Engineer: The target is a DUF3168 domain-containing protein from Microbulbifer.

Target sequence: MIEQSLTTWLRALGATSVRPLFLQVDDAMPGITYTPVAERSSLGIDGTPDTQVSQIQIDVWALSYNDVKSLAQSVMDLNGFAGDFSGLHVGLVEAARNFEDFDAETRRYRVSIDLTIYS

Starting nanobody: QVQLQESGGGVVGPGGSLRLACAFSGRVSSILLIAWFRQTPGEERDFVAAIVIRTGIISYGDFVEGRFTITRDNAKNTVNLQMNFLKPEDTADYYCAALARDSSGRPRAYWGQGTQVTVSS

Here is the predicted structure of the unmutated complex.
Amino acid sequence: MIEQSLTTWLRALGATSVRPLFLQVDDAMPGITYTPVAERSSLGIDGTPDTQVSQIQIDVWALSYNDVKSLAQSVMDLNGFAGDFSGLHVGLVEAARNFEDFDAETRRYRVSIDLTIYS
Amino acid sequence: QVQLQESGGGVVGPGGSLRLACAFSGRVSSILLIAWFRQTPGEERDFVAAIVIRTGIISYGDFVEGRFTITRDNAKNTVNLQMNFLKPEDTADYYCAALARDSSGRPRAYWGQGTQVTVSS
């Protein structure tokens, strides 16, 4: 559920390819991979189960520095989101930049972004 | 804060064309992107097309296969979806959506009421 809503919005933000874990060699750029890191339940103010918390690493990949930074900023524009996340109700999305690098073998730039989704 | 109104839905034969329009108003300067989604009964929403306002980058869902074109008319505050070569599987409710910041600066999704597209022989 969360992954379908997430991939829908990542495509709308400008990703040509969206894949779990790894991009294939022939996937079109710019691309995004998502890696679920953790999922847990939080308690509400009254102690009842209230919120599902999903932690997901987003890697943005592109063939140019300008393209990777542009798409990464569009993903960062989700920071603070609340409401209807393409059929999933979300209380909050937190987005934080983690690191940037360059993969010399594929000659792709990467920006890594940590998402935390409270649903 | 942002209001969306879809128009242009209807009934058409296979291979036909329709042009959907999404008129947006309110805090228009706060819009980050405008998108079209579609939904058939019992299924999740499918991504159709989007335009990111700041960059002009356009994206399409895989099933579009070059048949649809999204365009923006800044003068009219509309985003249009030209749909050509329609197939029965394109039958769905089509929703316009905006990702936009509210008055506190937080991004929100705003959804239109939907417009039905029916492709039947």

Analyst: All structures and binding effects here are predictions from modelled interfaces, not measurements.

Engineer: The first round changes binder Leu32 to Lys, numbering sequentially along each chain. This CDR1 leucine only grazes target Asp77. What happens?

Analyst: The change is predicted to destabilize the complex severely. Lys32 forms a salt bridge with Asp77, but the binder loses packing against target Trp9, Leu13 and Ala82. Those losses probably outweigh the new charge pair.

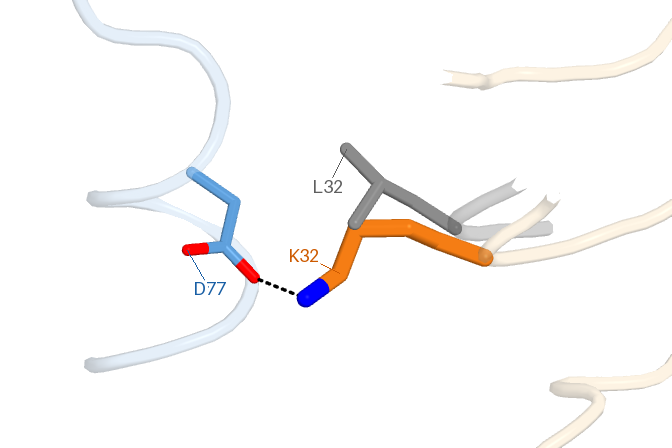
Leu32 to Lys near Asp77, with the old side chain gray, the new one orange and target residues blue. Only one of the repeated predictions is pictured each time, with dashes for its possible hydrogen bonds; the text counts only contacts that most of the models share.

Engineer: What about Pro107 to Val in CDR3? The proline rests against target Leu78, Asn79, Gly80 and Phe81.

Analyst: It underperforms badly in silico, with no reliable binding pose. Valine is nonpolar too, so the missing ingredient may be proline's ring, which restrains the backbone.

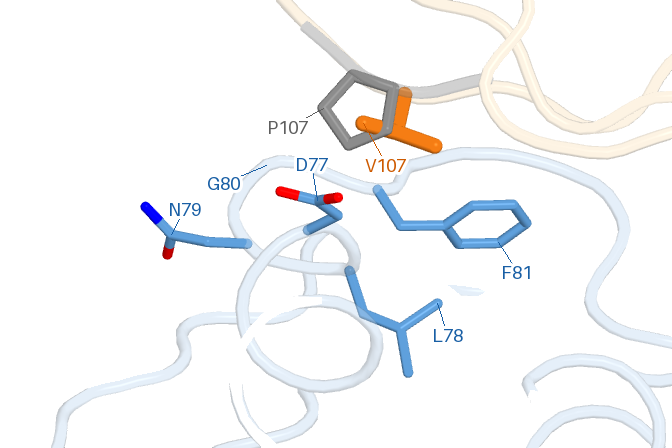
Pro107 to Val beside target Asp77 through Phe81.

Engineer: And Pro107 to Ser, against that same stretch?

Analyst: The modelled interface deteriorates sharply, and the binder's placement is again uncertain. A small polar residue does not substitute either, consistent with a need for proline's shape and rigidity.

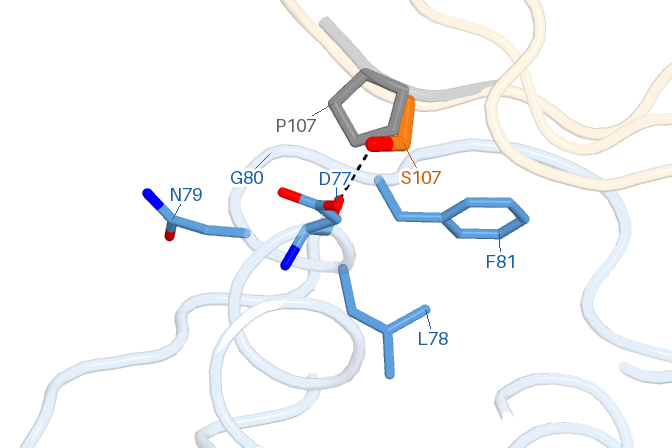
Pro107 to Ser beside target Asp77 through Phe81.

Engineer: Next is Leu33 to Ile in CDR1. The leucine packs against Trp9 and Leu13 on a target helix.

Analyst: That underperforms in silico. Ile33 keeps Leu13 but loses Trp9, and binder Arg108 slips off target Ala82. Isoleucine branches closer to the backbone, which probably fits this hydrophobic patch less well.

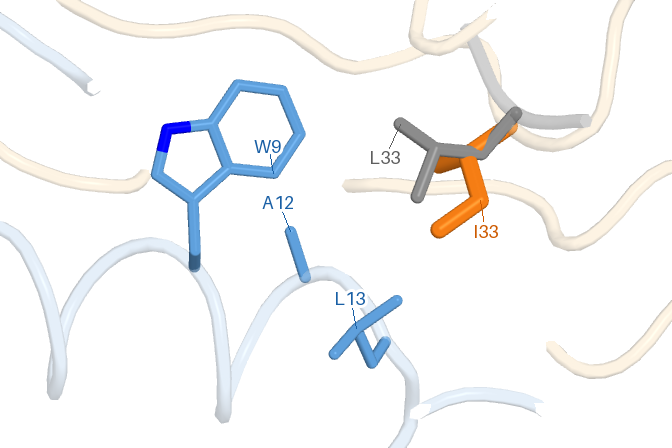
Leu33 to Ile with target Trp9, Ala12 and Leu13.

Engineer: How does Ser59 to Lys fare? This CDR2 serine hydrogen-bonds to the backbone of target Arg11.

Analyst: It is predicted to destabilize the complex. Lys59 reaches target Gly14 and hydrogen-bonds to Thr16, but the serine's bond disappears, as does the backbone bond from binder Tyr60 to Arg11. A short side chain seems to keep this segment close to the helix.

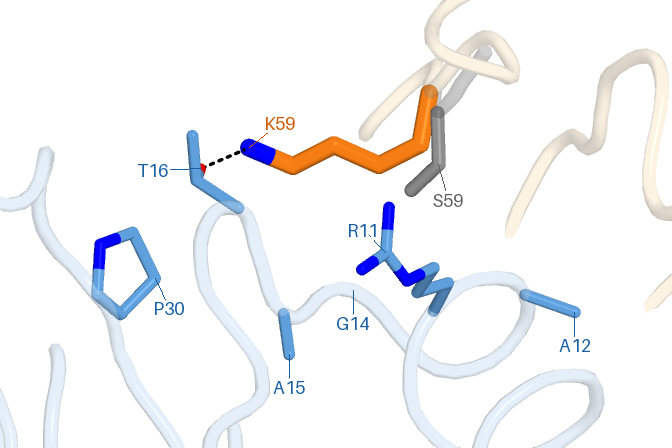
Ser59 to Lys with target Arg11, Ala12, Gly14 and Thr16.

Engineer: Now Arg101 to Trp in CDR3, where the arginine forms a salt bridge with target Asp77.

Analyst: The modelled interface improves, and this becomes the baseline. Trp101 packs against Asp77, while binder Leu33 loses touch with target Trp9. The broad ring may compensate by covering surface, though the contacts alone don't explain the gain.

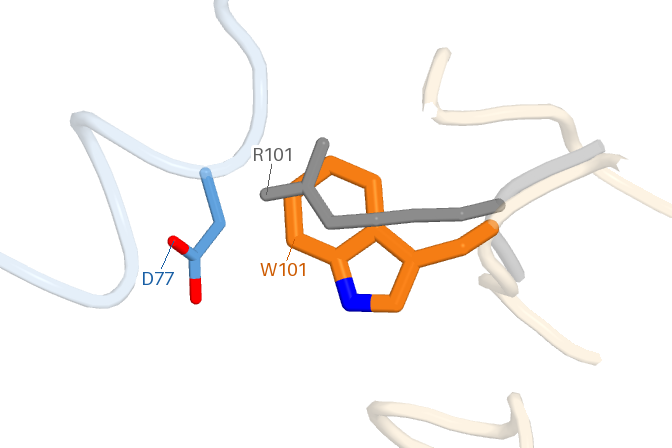
Arg101 to Trp beside target Asp77.

Engineer: What about Ala109 to Leu? This CDR3 alanine sits against target Trp9 and Phe81.

Analyst: The change is predicted to stabilize the complex and is carried forward. Leu109 touches the same aromatic rings, probably filling the space between them better. Binder Arg54 also gains packing on target Gln73. The gain comes even though binder Arg45 and Trp111 lose contacts with target Asp84, and binder Leu99 leaves Trp9.

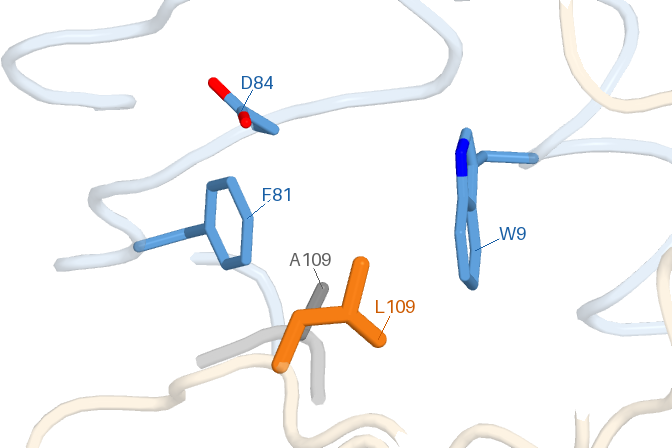
Ala109 to Leu with target Trp9, Phe81 and Asp84.

Engineer: Then Ile57 to Thr in CDR2, which only brushes target Gly14?

Analyst: The modelled interface is essentially unchanged, so the baseline keeps isoleucine. Thr57 brushes Gly14 just as lightly, suggesting that polarity matters little at this edge.

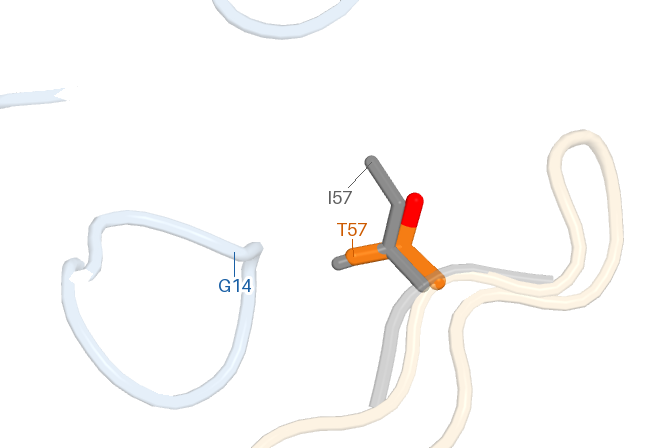
Ile57 to Thr near target Gly14.

Engineer: And Leu109 to Glu, where the leucine lies against target Trp9 and Phe81?

Analyst: It underperforms heavily in silico and yields no dependable pose. Burying a carboxylate against aromatic rings is likely costly, and nearby target Asp84 may repel it.

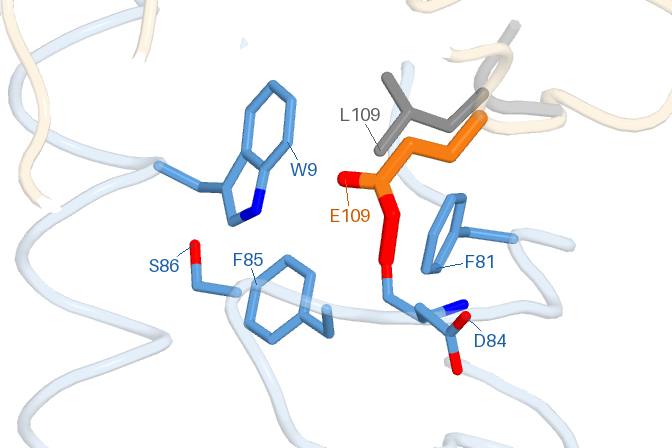
Leu109 to Glu with target Trp9, Phe81 and Asp84.

Engineer: What does Arg106 to Leu do? This CDR3 arginine makes glancing contact with target Gly80 and Leu92.

Analyst: It performs about the same in silico and isn't kept. Leu106 skims only Gly80, and binder Arg54 loses a hydrogen bond to target Ser74. The charge at 106 appears to contribute little.

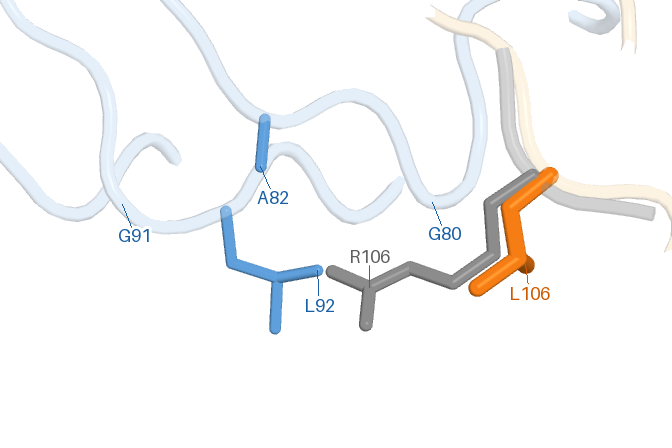
Arg106 to Leu near target Gly80, Ala82 and Leu92.

Engineer: Next, Pro107 to His, replacing the ring that lies along target Leu78 through Phe81.

Analyst: That is predicted to destabilize the complex greatly, leaving no trustworthy pose. Histidine has a ring, but not one that ties back into the backbone, so it probably cannot hold the same loop shape.

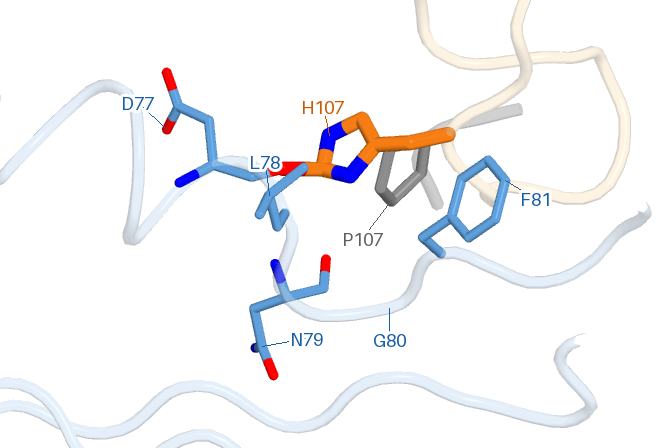
Pro107 to His beside target Asp77 through Phe81.

Engineer: How about Leu33 to Lys? In the current baseline, the leucine contacts target Ala12 and Leu13.

Analyst: The modelled interface deteriorates drastically, and no pose is convincing. Lysine would bring a charge onto a nonpolar patch. Together with the isoleucine result, this suggests the site favors both leucine's hydrophobicity and its shape.

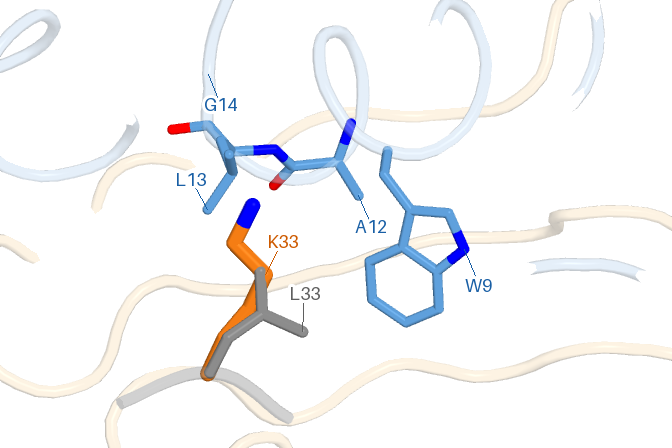
Leu33 to Lys, overlaid on the baseline pose, with target Trp9, Ala12 and Leu13.

Engineer: This round combines Arg54 to His, Ser59 to Thr and Leu109 to Phe. In CDR2, Arg54 hydrogen-bonds to target Ser74 and the Ser70 backbone and packs on Gln73, while Ser59 bonds to the Arg11 backbone. Leu109 meets target Trp9 and Phe81.

Analyst: The combination underperforms by a wide margin in silico, without a reliable pose. Histidine may lack arginine's reach, and threonine or phenylalanine may crowd their sites, but the effects can't be separated.

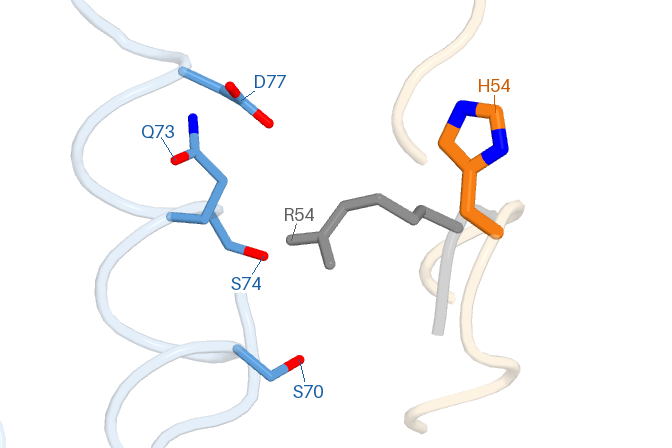
Arg54 to His, overlaid on the baseline pose, with target Ser70, Gln73, Ser74 and Asp77.

Engineer: What of Leu32 to Met, Arg54 to Leu and Trp101 to His together? Leu32 grazes target Asp77, Trp101 packs on it, and Arg54 engages Ser70, Gln73 and Ser74.

Analyst: They are predicted to destabilize the complex strongly, and the pose is unresolved. Leucine's side chain cannot make arginine's hydrogen bonds, which is one possible cause. However, all these changes face the same target helix, and any could contribute.

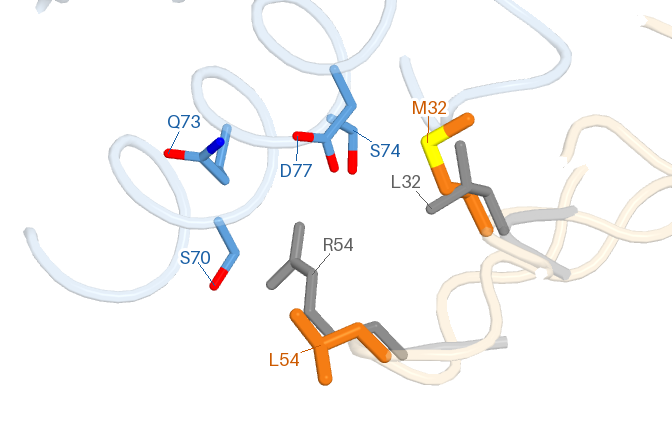
Arg54 to Leu and Leu32 to Met with target Ser70, Gln73, Ser74 and Asp77.

Engineer: Now Leu32 to Gly, Ala50 to Ile and Arg108 to Lys. Leu32 lightly touches target Asp77, Ala50 in CDR2 packs against Ala12, and Arg108 in CDR3 skims Phe81 and Ala82.

Analyst: The modelled interface deteriorates severely, with no credible pose. Isoleucine may be too large where two alanines meet, and glycine may loosen CDR1. No single change can be blamed.

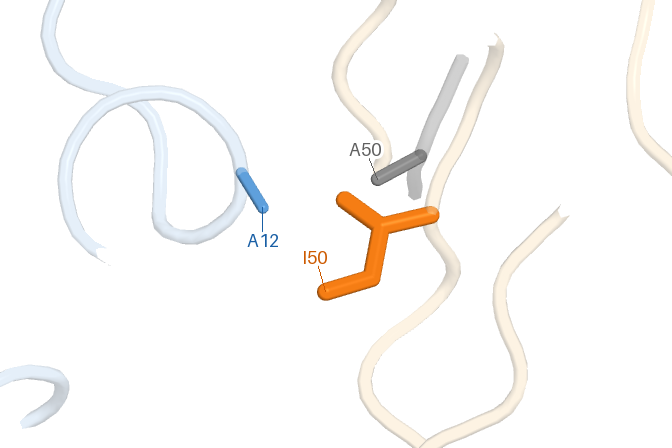
Ala50 to Ile opposite target Ala12.

Engineer: And Val28 to Ile, Trp101 to Arg and Arg106 to Leu? Val28 in CDR1 has no steady contact, Trp101 packs on target Asp77, and Arg106 brushes Gly80 and Leu92.

Analyst: This set outperforms the baseline in silico and replaces it. Arg101 restores the salt bridge with Asp77, Leu106 skims Gly80, and Ile28 makes no lasting contact. The salt bridge is a tempting explanation, but tryptophan did better than arginine earlier, before Leu109 was present. The preference may depend on the surrounding residues, so the credit belongs to the set.

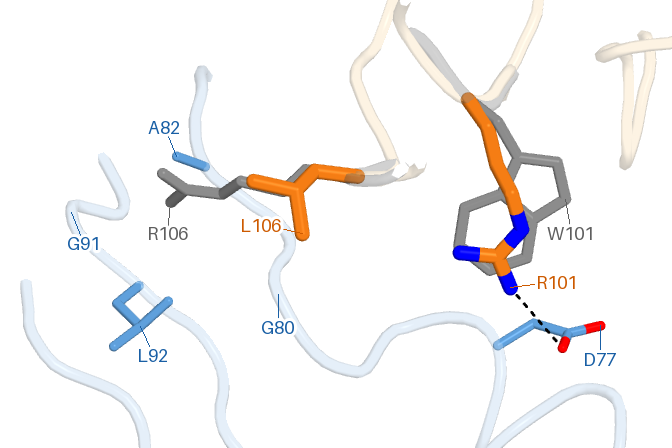
Trp101 to Arg and Arg106 to Leu with target Asp77, Gly80 and Leu92.

Engineer: What happens with Pro107 to Lys? The proline still packs along target Leu78 through Phe81.

Analyst: It is predicted to destabilize the complex substantially. Lys107 hydrogen-bonds to the backbone of target Asp77 and Asn79, makes backbone-to-backbone bonds with Gly80 and Ala82, and packs on Gly80 and Phe81. Yet binder Arg101 loses its salt bridge, and binder Arg108 loses a bond to the Gly80 backbone. Proline probably positions its neighbors in a way that extra hydrogen bonds can't make up for.

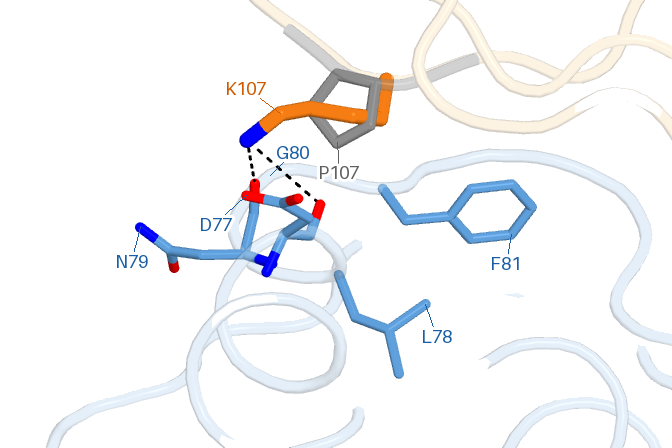
Pro107 to Lys beside target Asp77 through Phe81.

Engineer: How about Val52 to Phe, Arg108 to Tyr and Leu109 to Trp? Val52 in CDR2 contacts target Leu13, Arg108 bonds to the Gly80 backbone, and Leu109 packs on Trp9 and Phe81.

Analyst: The trio underperforms markedly in silico, with no well-defined pose. Adding several aromatic rings may overfill the interface, though their individual effects are unknown.

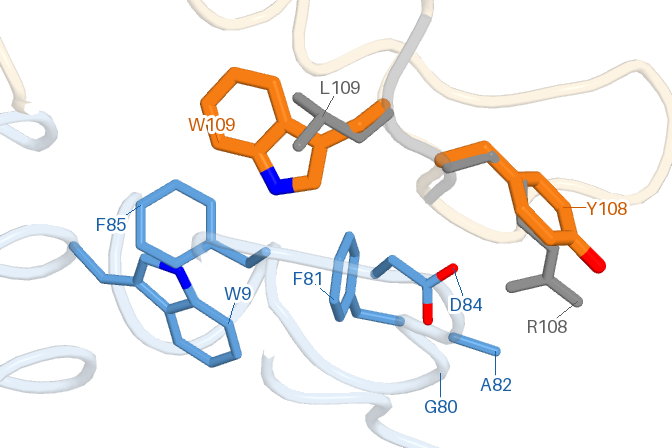
Leu109 to Trp and Arg108 to Tyr with target Trp9, Gly80, Phe81, Ala82 and Asp84.

Engineer: Which design comes out best overall?

Analyst: The one carrying Val28 to Ile, Arg106 to Leu and Ala109 to Leu, with position 101 back at arginine. It far outperforms the starting nanobody in silico, and its interface is modelled with confidence.

Final sequence: QVQLQESGGGVVGPGGSLRLACAFSGRISSILLIAWFRQTPGEERDFVAAIVIRTGIISYGDFVEGRFTITRDNAKNTVNLQMNFLKPEDTADYYCAALARDSSGLPRLYWGQGTQVTVSS

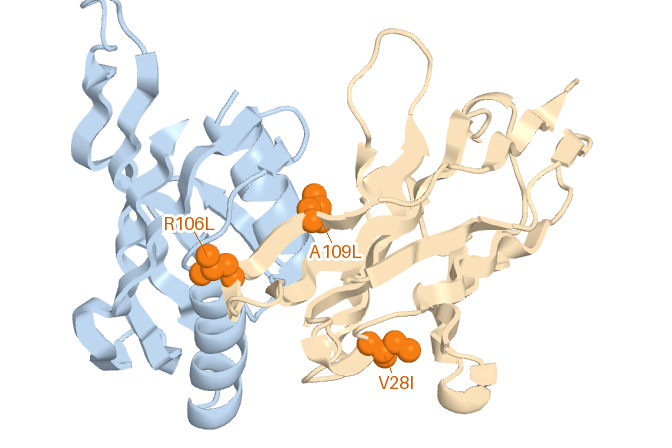
The final complex, with the target pale blue, the binder pale orange and side chains that differ from the start as orange spheres.

Engineer: So what does this target want from a binder?

Analyst: The predictions favor close nonpolar packing on target Trp9, Ala12, Leu13 and Phe81. Binder Leu109 suits the aromatic pair better than alanine or glutamate, and Leu33 suits the helix better than isoleucine or lysine. Phe37, Phe47, Ala50, Val52 and Leu99 complete that binder surface. Against target Leu78 through Phe81, Pro107 is favored over every replacement tried.

Polar contacts surround this core. Binder Ser59, Tyr60 and Asp62 hold target Arg11, with short serine preferred to lysine at 59. Binder Arg54 reaches target Ser70, Gln73 and Ser74, although it is never changed alone. Target Asp77 accepts arginine or tryptophan at binder position 101, while positions 57 and 106 appear more forgiving.

The predictions argue against replacing Pro107, putting charges at 33 or 109, placing lysine at 32, or adding several bulky rings at once. A new salt bridge or hydrogen bond is not expected to help if it displaces the contacts already holding the binder in place.